The target is a DUF1659 domain-containing protein from the Terrabacteria group: MGKMQLLFSNEVTLDDNRSMRLEYKITENLKADSGEPYYGIQIAKYLGNNVEIDEIKGISYSKDKVEAIIKILYENVVTPISMVEIIDDLITLEAV

The starting binder is a 118-residue nanobody (VHH): EVQLQASGGGLVQPGGSLRLSCAASGITLDNYLVSWYRQAPGKQREVVATILPNGEKFYQDSVEGRFTISRDMAKNTVYLQMNSLKPEDTAVYFCNAKNLRNPAIEYWGQGTQVTVSS

Backbone model:
Amino acid sequence: MGKMQLLFSNEVTLDDNRSMRLEYKITENLKADSGEPYYGIQIAKYLGNNVEIDEIKGISYSKDKVEAIIKILYENVVTPISMVEIIDDLITLEAV
Amino acid sequence: EVQLQASGGGLVQPGGSLRLSCAASGITLDNYLVSWYRQAPGKQREVVATILPNGEKFYQDSVEGRFTISRDMAKNTVYLQMNSLKPEDTAVYFCNAKNLRNPAIEYWGQGTQVTVSS
């Protein structure tokens, strides 16, 4: 069973004066073959009546490393559409 | 028109230093992830260093401790200081800017050649 915890939220006023709200969540899922927890990231974006959500379910067995990635995403206002590419870049450079 | 102007390449001896510059016009880099990539002959292009809008910096293992990425927002320019250069660092270096809110908005500079040879 997956768990989800909100770590950060952000509200950004866009150039057209619309308000974009972002929620950054850590997720926990169990490996099917071992039962060992591993951690992922979900970002939700709320803009007007629209909701965009993207998620990577399994990034690392280290909760601390995934939380560090989420903090970077939050501080740089990363959105769901860019999440996967940015996370891939950070992992490739061993940023966490 | 958005342009990334990469410069600063050249021929150096092993152990030498070079400083690459990537000057941006048409955008401000405050919403962009800026990276240096390199491509050696016959190899795939690889990311070398990245700087985020909040100033955080990340490096490929093979260059960490030798290369330093930095940013001057007043000049809208990102730098790559390359120290202790090795023949393995020989490549064409490219700068790249990717919009953190919309990754379809991505720009590439032209390459600058770095050659490390004794």
């Amino acid at each position: 069973m997956g768990k989800m915890q909100l770590l950060f939220s952000n509200e950004v006023t866009l150039d057209d004066n619309r308000s974009m709200r972002l929620e950054y969540k850590i997720t926990e899922n169990l490996k099917a073959d071992s039962g060992e927890p591993y951690y992922g990231i979900q970002i939700a974006k709320y803009l007007g009546n629209n909701v965009e959500i993207d998620e990577i379910k399994g990034i690392s067995y280290s909760k601390d490393k995934v939380e560090a990635i989420i903090k970077i995403l939050y501080e740089n206002v990363v959105t769901p559409i860019s999440m996967v590419e940015i996370i891939d870049d950070l992992i490739t450079l061993e940023a966490v | 028109e958005v342009q990334l102007q990469a410069s600063g390449g050249g021929l150096v001896q092993p152990g030498g230093s070079l400083r690459l510059s990537c000057a941006a016009s048409g955008i401000t880099l405050d919403n962009y992830l800026v990276s240096w990539y390199r491509q050696a002959p016959g190899k795939q292009r690889e990311v070398v260093a990245t700087i985020l809008p909040n100033g955080e910096k990340f490096y490929q293992d093979s260059v960490e401790g030798r290369f330093t990425i930095s940013r001057d927002m007043a000049k809208n320019t990102v730098y790559l200081q390359m120290n202790s250069l090795k023949p393995e660092d020989t490549a064409v270096y490219f700068c790249n800017a990717k919009n953190l809110r919309n990754p379809a908005i991505e720009y590439w500079g032209q390459g600058t050649q770095v050659t490390v040879s004794s």

Residues are numbered sequentially along each chain, not by an antibody scheme. All structures and outcomes here come from computation rather than measurement.

The site on the target is mostly helical, with a short loop at V77, V78 and T79. It offers hydrophobic side chains (I72, I81, I86, L90, L93), polar ones (N76, S82) and acidic ones (E75, E85, D89). The binder's CDR2 lies against target I72, E75, N76, L90 and L93, while L33 of CDR1 meets target I86. CDR3 covers the target's loop and the helix that follows it.

## Variant 1: N54->D/Y59->W

If N54->D/Y59->W is engineered into CDR2, the target is predicted to find the binder a looser partner. Binder N54 hydrogen-bonds to target E75 and, through the backbone, to N76, whereas binder Y59 only grazes target L93. The variant cannot be placed reliably. Aspartate may be repelled by E75, but its effect cannot be separated from that of the tryptophan. The starting sequence remains the working design.

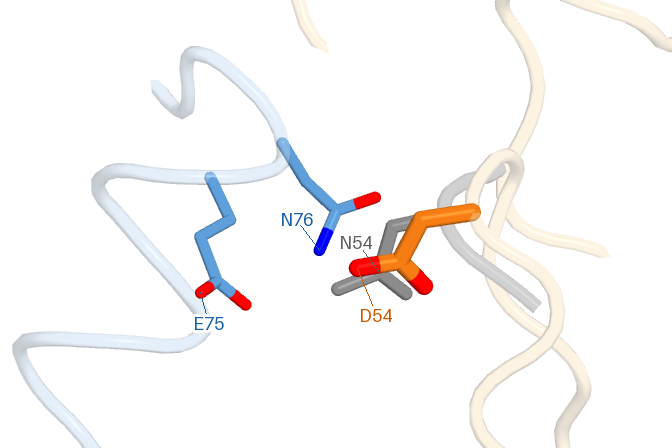
N54->D beside target E75 and N76, with the old side chain in gray, the new one in orange and target residues in blue. Only one of the repeated predictions is pictured each time, with dashes for its possible hydrogen bonds; the discussion ignores those that don't recur across predictions.

## Variant 2: L33->H/E56->G

Carrying L33->H/E56->G, the binder is expected to bind worse than the working design. Binder L33 rests against target I86, and E56 in CDR2 sits near the similarly charged target E75. No dependable binding geometry emerges. Any relief from removing that charge may be outweighed by a polar ring beside I86 or a more flexible CDR2. Neither substitution is kept.

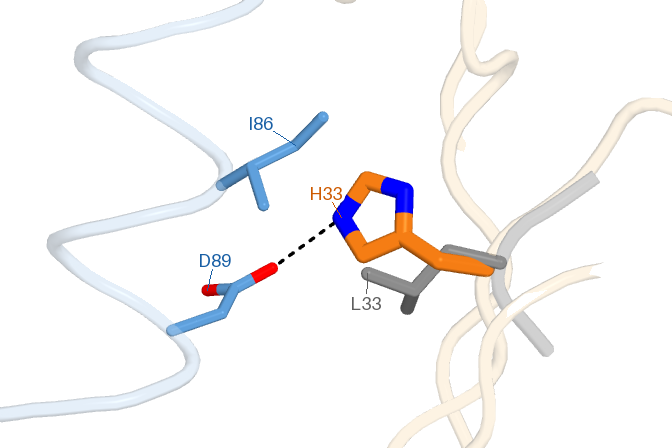
L33->H with target I86 and D89.

## Variant 3: L33->I

With L33->I, the binder is impaired in predicted binding relative to the working design. Leucine's contact with target I86 has no clear counterpart, because the variant's placement is uncertain. Isoleucine is just as hydrophobic but branches closer to the backbone, which suggests that shape or reach matters at this CDR1 position. Leucine stays.

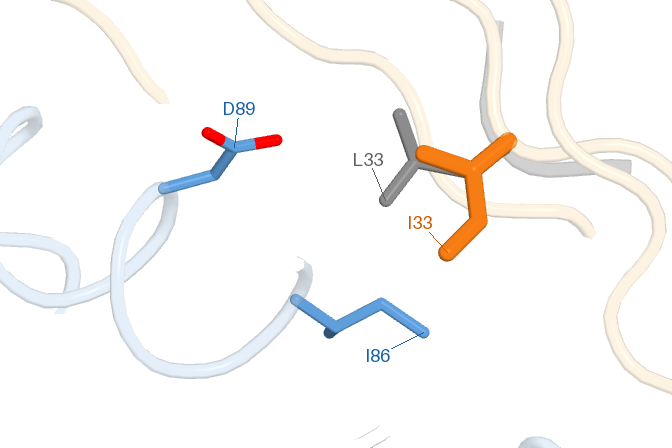
L33->I near target I86 and D89.

## Variant 4: L33->M/N54->G

L33->M/N54->G is predicted to improve binding. The flexible, unbranched M33 keeps the contact with target I86 and also reaches D89. In CDR2, G54 gives up asparagine's hydrogen bond to target E75 and its packing against N76, but retains the backbone bond to N76. Binder E56 gains a hydrogen bond to that same residue, perhaps because glycine lets the loop settle differently. Either substitution could be responsible, and both enter the working design.

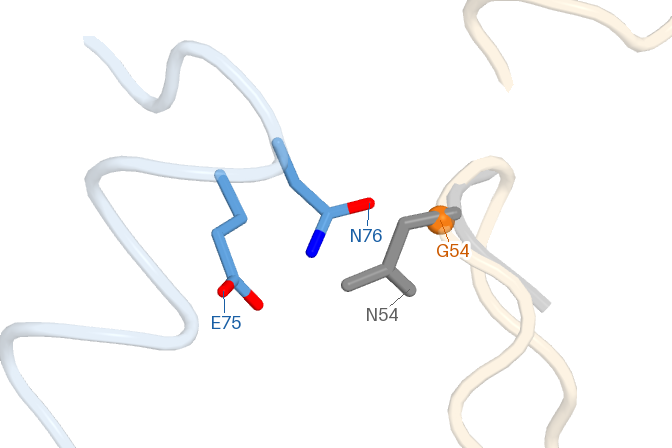
N54->G with target E75 and N76.

## Variant 5: M33->R/G54->N

Once M33->R/G54->N is introduced, the modelled binder holds the target far more loosely. This restores the original asparagine in CDR2 and replaces the methionine lying against target I86 and D89. Arginine could in principle pair with D89, but no reliable complex supports that. Its charge may be poorly accommodated beside I86, and losing glycine may also cost something. M33 and G54 stay.

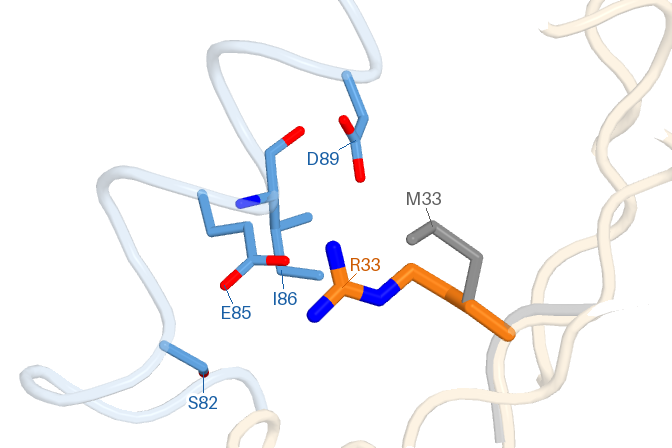
M33->R, laid onto the earlier design's pose, with target S82, E85, I86 and D89.

## Variant 6: L100->Y

If L100->Y is built into CDR3, the target is expected to find the binder a much looser partner. Binder L100 fits against target N76 and I86 and makes a backbone hydrogen bond to S82. The tyrosine variant finds no convincing fit, plausibly because its larger, rigid ring crowds this space. Leucine is retained.

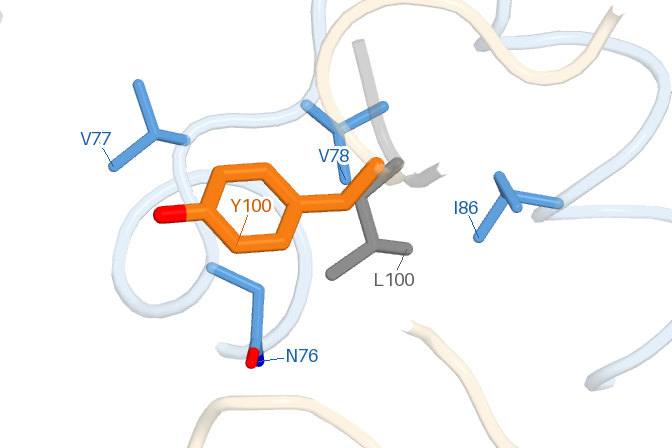
L100->Y, superimposed on the earlier design's pose, with target N76, V77, V78 and I86.

## Variant 7: R101->L

Carrying R101->L, the binder is computed to bind far worse than the working design. R101 of CDR3 lies along target V77 and T79, with a backbone hydrogen bond to T79. Leucine's contacts cannot be established. A branched hydrocarbon may be a poor match for a loop whose backbone offers polar groups, and the substitution is dropped.

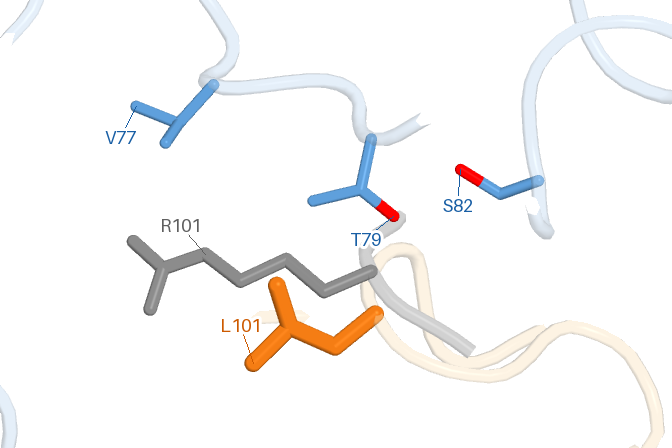
R101->L beside target V77, T79 and S82.

## Variant 8: L52->P

With L52->P, predicted binding is severely impaired relative to the working design. L52 in CDR2 leans on target N76, and the variant has no well-defined position on the target. Proline restricts the backbone and removes its amide hydrogen, so it may distort CDR2 as well as shorten the side chain. L52 stays.

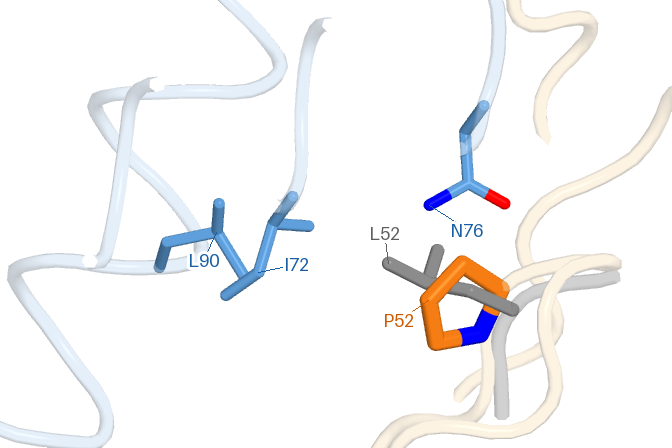
L52->P with target I72, N76 and L90.

## Variant 9: N102->K

N102->K is predicted to impair binding greatly. N102 in CDR3 only brushes target I81, and the lysine variant cannot be positioned with confidence, so the contacts do not explain a loss this large. Asparagine might help maintain the shape of the loop. It remains in the working design.

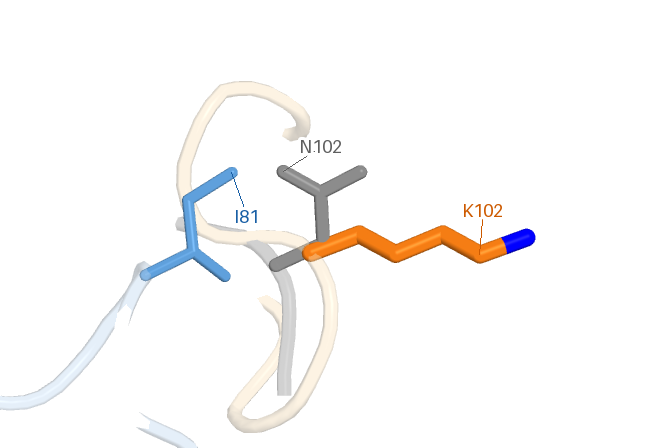
N102->K next to target I81.

## Variant 10: L100->Y/P103->Q

Once L100->Y/P103->Q is made in CDR3, the binder is expected to hold the target far more loosely. Binder L100 contacts target N76, S82 and I86, while binder P103 sits against S82 and E85. The new contacts are unresolved. Since L100->Y alone already causes a large predicted loss, this pair says little about glutamine except that it provides no rescue. Both are discarded.

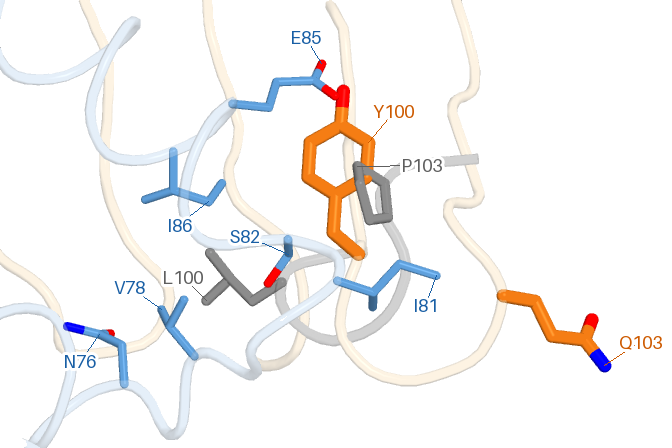
L100->Y/P103->Q, laid onto the earlier design's pose, with target N76, V78, I81, S82, E85 and I86.

## Variant 11: R101->Y/P103->L

If R101->Y/P103->L is engineered in, the binder becomes a much looser partner in the prediction. Binder R101 follows the target loop at V77 and T79, and binder P103 meets the helix at S82 and E85. The variant yields no trustworthy arrangement. An aromatic ring may suit the loop poorly, or leucine may crowd the helix. The working design is unchanged.

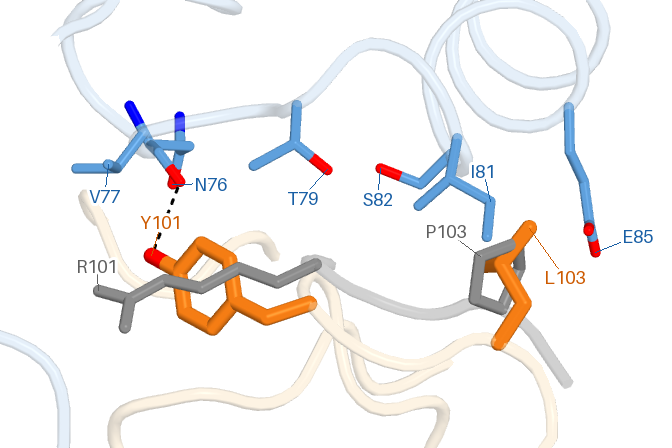
R101->Y/P103->L with target N76, V77, T79, I81, S82 and E85.

## Variant 12: R101->Q

Carrying R101->Q, the binder is predicted to bind better than the working design. Glutamine preserves the packing against target V77 and T79 and the backbone bond to T79, and adds hydrogen bonds to the backbone of target N76 and V77. Binder M33 loses its contact with target I86. A neutral amide seems well matched to the loop's backbone, offering bonds that leucine's side chain cannot make. Q101 joins M33 and G54 in the working design.

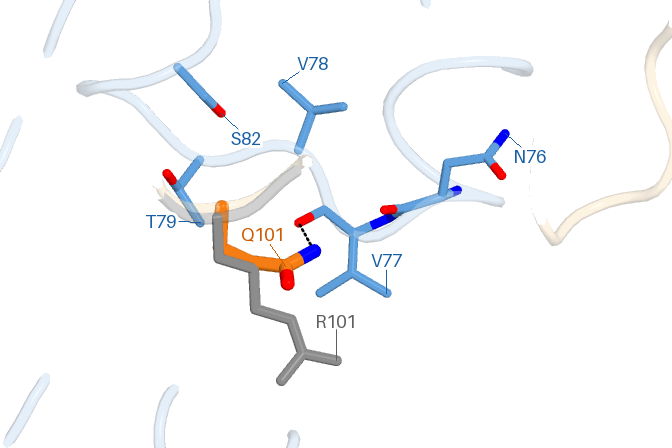
R101->Q with target N76, V77, V78, T79 and S82.

## Variant 13: K98->F

With K98->F, the binder is heavily impaired in computed binding. K98 in CDR3 lies against target E85 and forms salt bridges with E85 and D89. The variant's placement is unreliable, but phenylalanine cannot make those bridges, and leaving the acidic patch without a positive partner is a likely cause. Lysine stays.

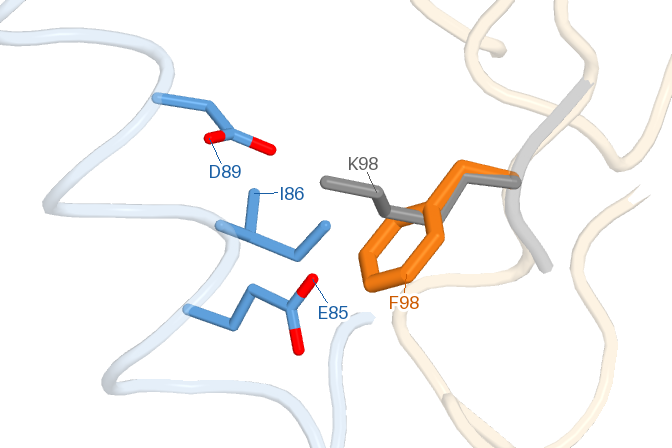
K98->F, overlaid on the earlier design's pose, with target E85, I86 and D89.

## Variant 14: N102->S

N102->S is expected to impair binding. Binder N102 makes glancing contact with target I81 and S82, and serine grazes only S82. So small a difference hardly explains the result. With both a longer and a shorter replacement faring worse, a role for asparagine in shaping CDR3 becomes more plausible. N102 is kept.

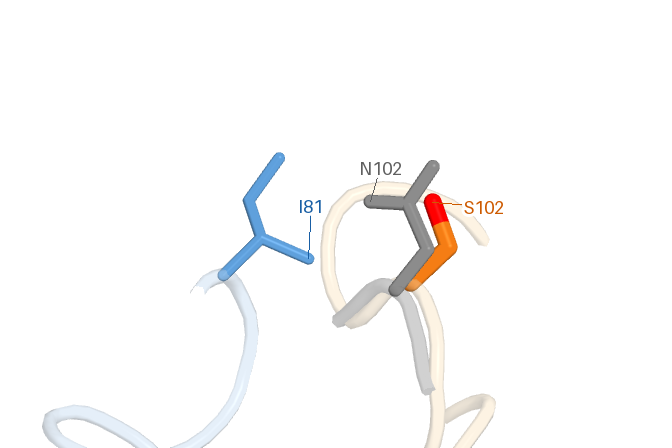
N102->S next to target I81.

## Variant 15: P103->D

Once P103->D is introduced, the modelled binder holds the target far more loosely. Proline at this CDR3 position rests on target S82 and E85. No credible complex is obtained with aspartate, which would put a negative charge beside E85, where binder E106 already brings one. Repulsion is a reasonable inference, and the substitution is dropped.

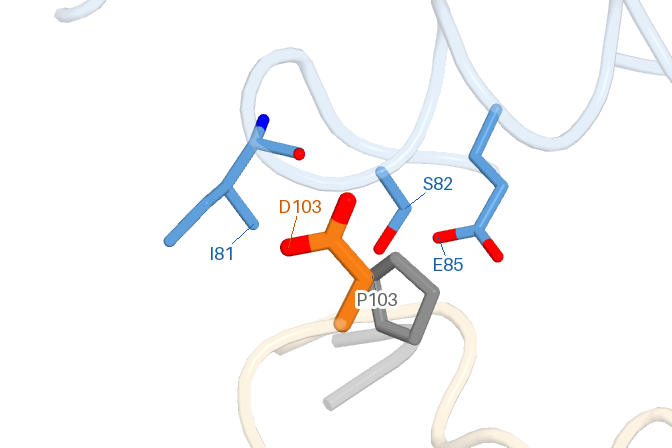
P103->D with target I81, S82 and E85.

## Variant 16: F58->Y

If F58->Y is built into CDR2, the target is predicted to find the binder an essentially unchanged partner. The ring still covers target L90 and L93 but loses contact with A95. Meanwhile, D61 in the binder's framework gains contact with target V96 and is no longer near the acidic E94. These shifts may offset one another, with the hydroxyl adding no net benefit. The working design keeps F58.

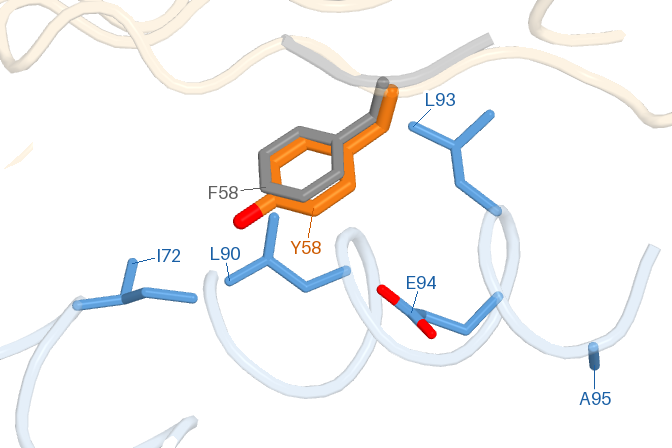
F58->Y among target I72, L90, L93, E94 and A95.

## Variant 17: T50->V/G54->Y

Carrying T50->V/G54->Y in CDR2, the binder is computed to bind far worse than the working design. V50 touches target L93 as threonine does. Y54 keeps the backbone bond to target N76 and adds packing against E75, while binder Q101 no longer packs against target V77. These modest changes do not account for the large loss. Replacing glycine may strain the loop, or threonine's hydroxyl may matter. Neither substitution is kept.

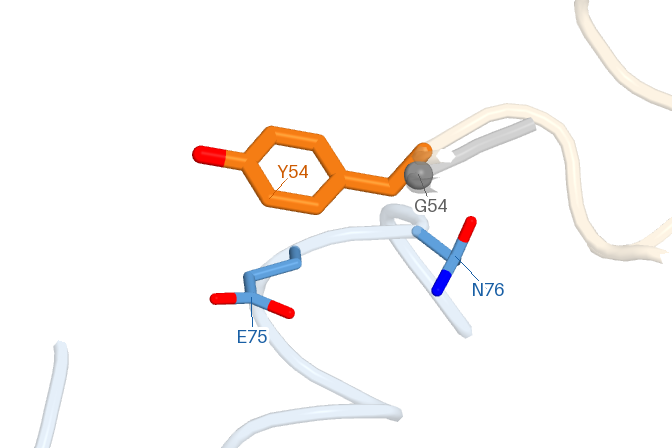
G54->Y beside target E75 and N76.

## Variant 18: P103->A

With P103->A, predicted binding is improved relative to the working design. Alanine still rests on target S82 and E85 and gains a backbone hydrogen bond to S82. Binder N102 now packs against target I81 and also makes a backbone bond to S82, and binder M33 regains target I86. Packing is lost between binder L100 and target N76, and between binder Q101 and target V77. Alanine probably helps by freeing the backbone amide without adding bulk or charge, and it is carried forward.

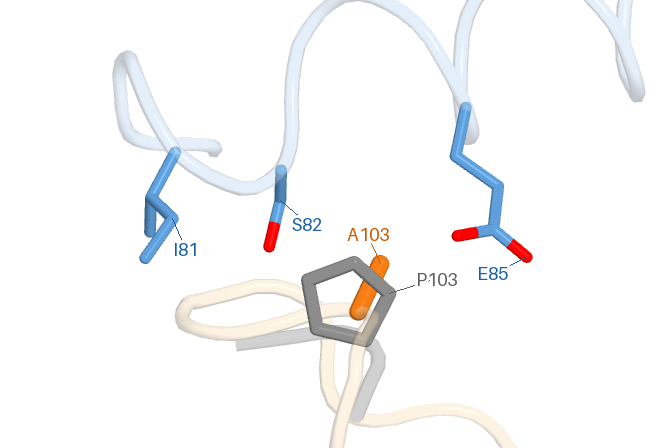
P103->A with target I81, S82 and E85.

## The resulting design

The best design overall carries L33->M/N54->G/R101->Q/P103->A: EVQLQASGGGLVQPGGSLRLSCAASGITLDNYMVSWYRQAPGKQREVVATILPGGEKFYQDSVEGRFTISRDMAKNTVYLQMNSLKPEDTAVYFCNAKNLQNAAIEYWGQGTQVTVSS

Its interface is modelled with confidence, and its predicted binding is far better than that of the starting nanobody.

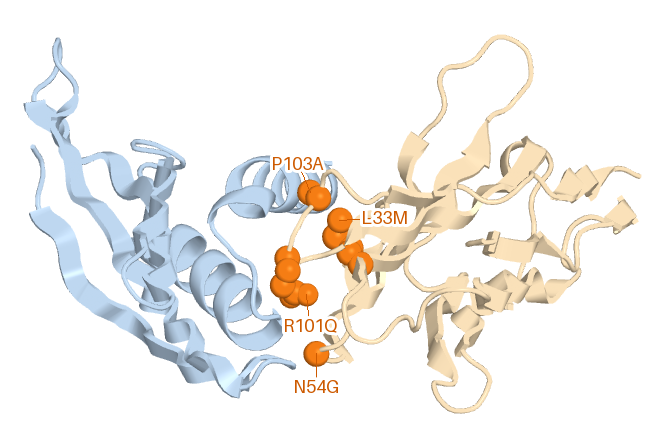
The whole final complex, with the target in pale blue, the binder in pale orange and side chains that differ from the start as orange spheres.

## What this target wants from a binder

The predictions favor a CDR3 that hydrogen-bonds closely to the target's loop and to S82, which in the final model makes backbone bonds with binder residues 99, 100, 102 and 103. On the binder, they favor lysine at 98 to pair with target E85 and D89, leucine at 100 against target V78 and I86, glutamine at 101 for the loop's backbone, asparagine at 102, and a small, neutral alanine at 103.

Outside CDR3, they favor a flexible methionine at 33 over target I86 and D89, together with glycine at 54 beside target N76, although that benefit is seen only for the pair. Binder L52 also supports the contact with N76. An aromatic ring at 58, either phenylalanine or tyrosine, covers target L90 and L93, with binder V47 and T50 also meeting L93.

The predictions argue against replacing the binder's positive charge at 98 with a hydrophobic ring, and against isoleucine at 33, proline at 52, tyrosine at 100, leucine at 101 and aspartate at 103. Evidence against histidine or arginine at 33, and aspartate or tyrosine at 54, is weaker because each comes with a second substitution. Even a lightly contacting residue deserves care, since both replacements of N102 lower predicted binding.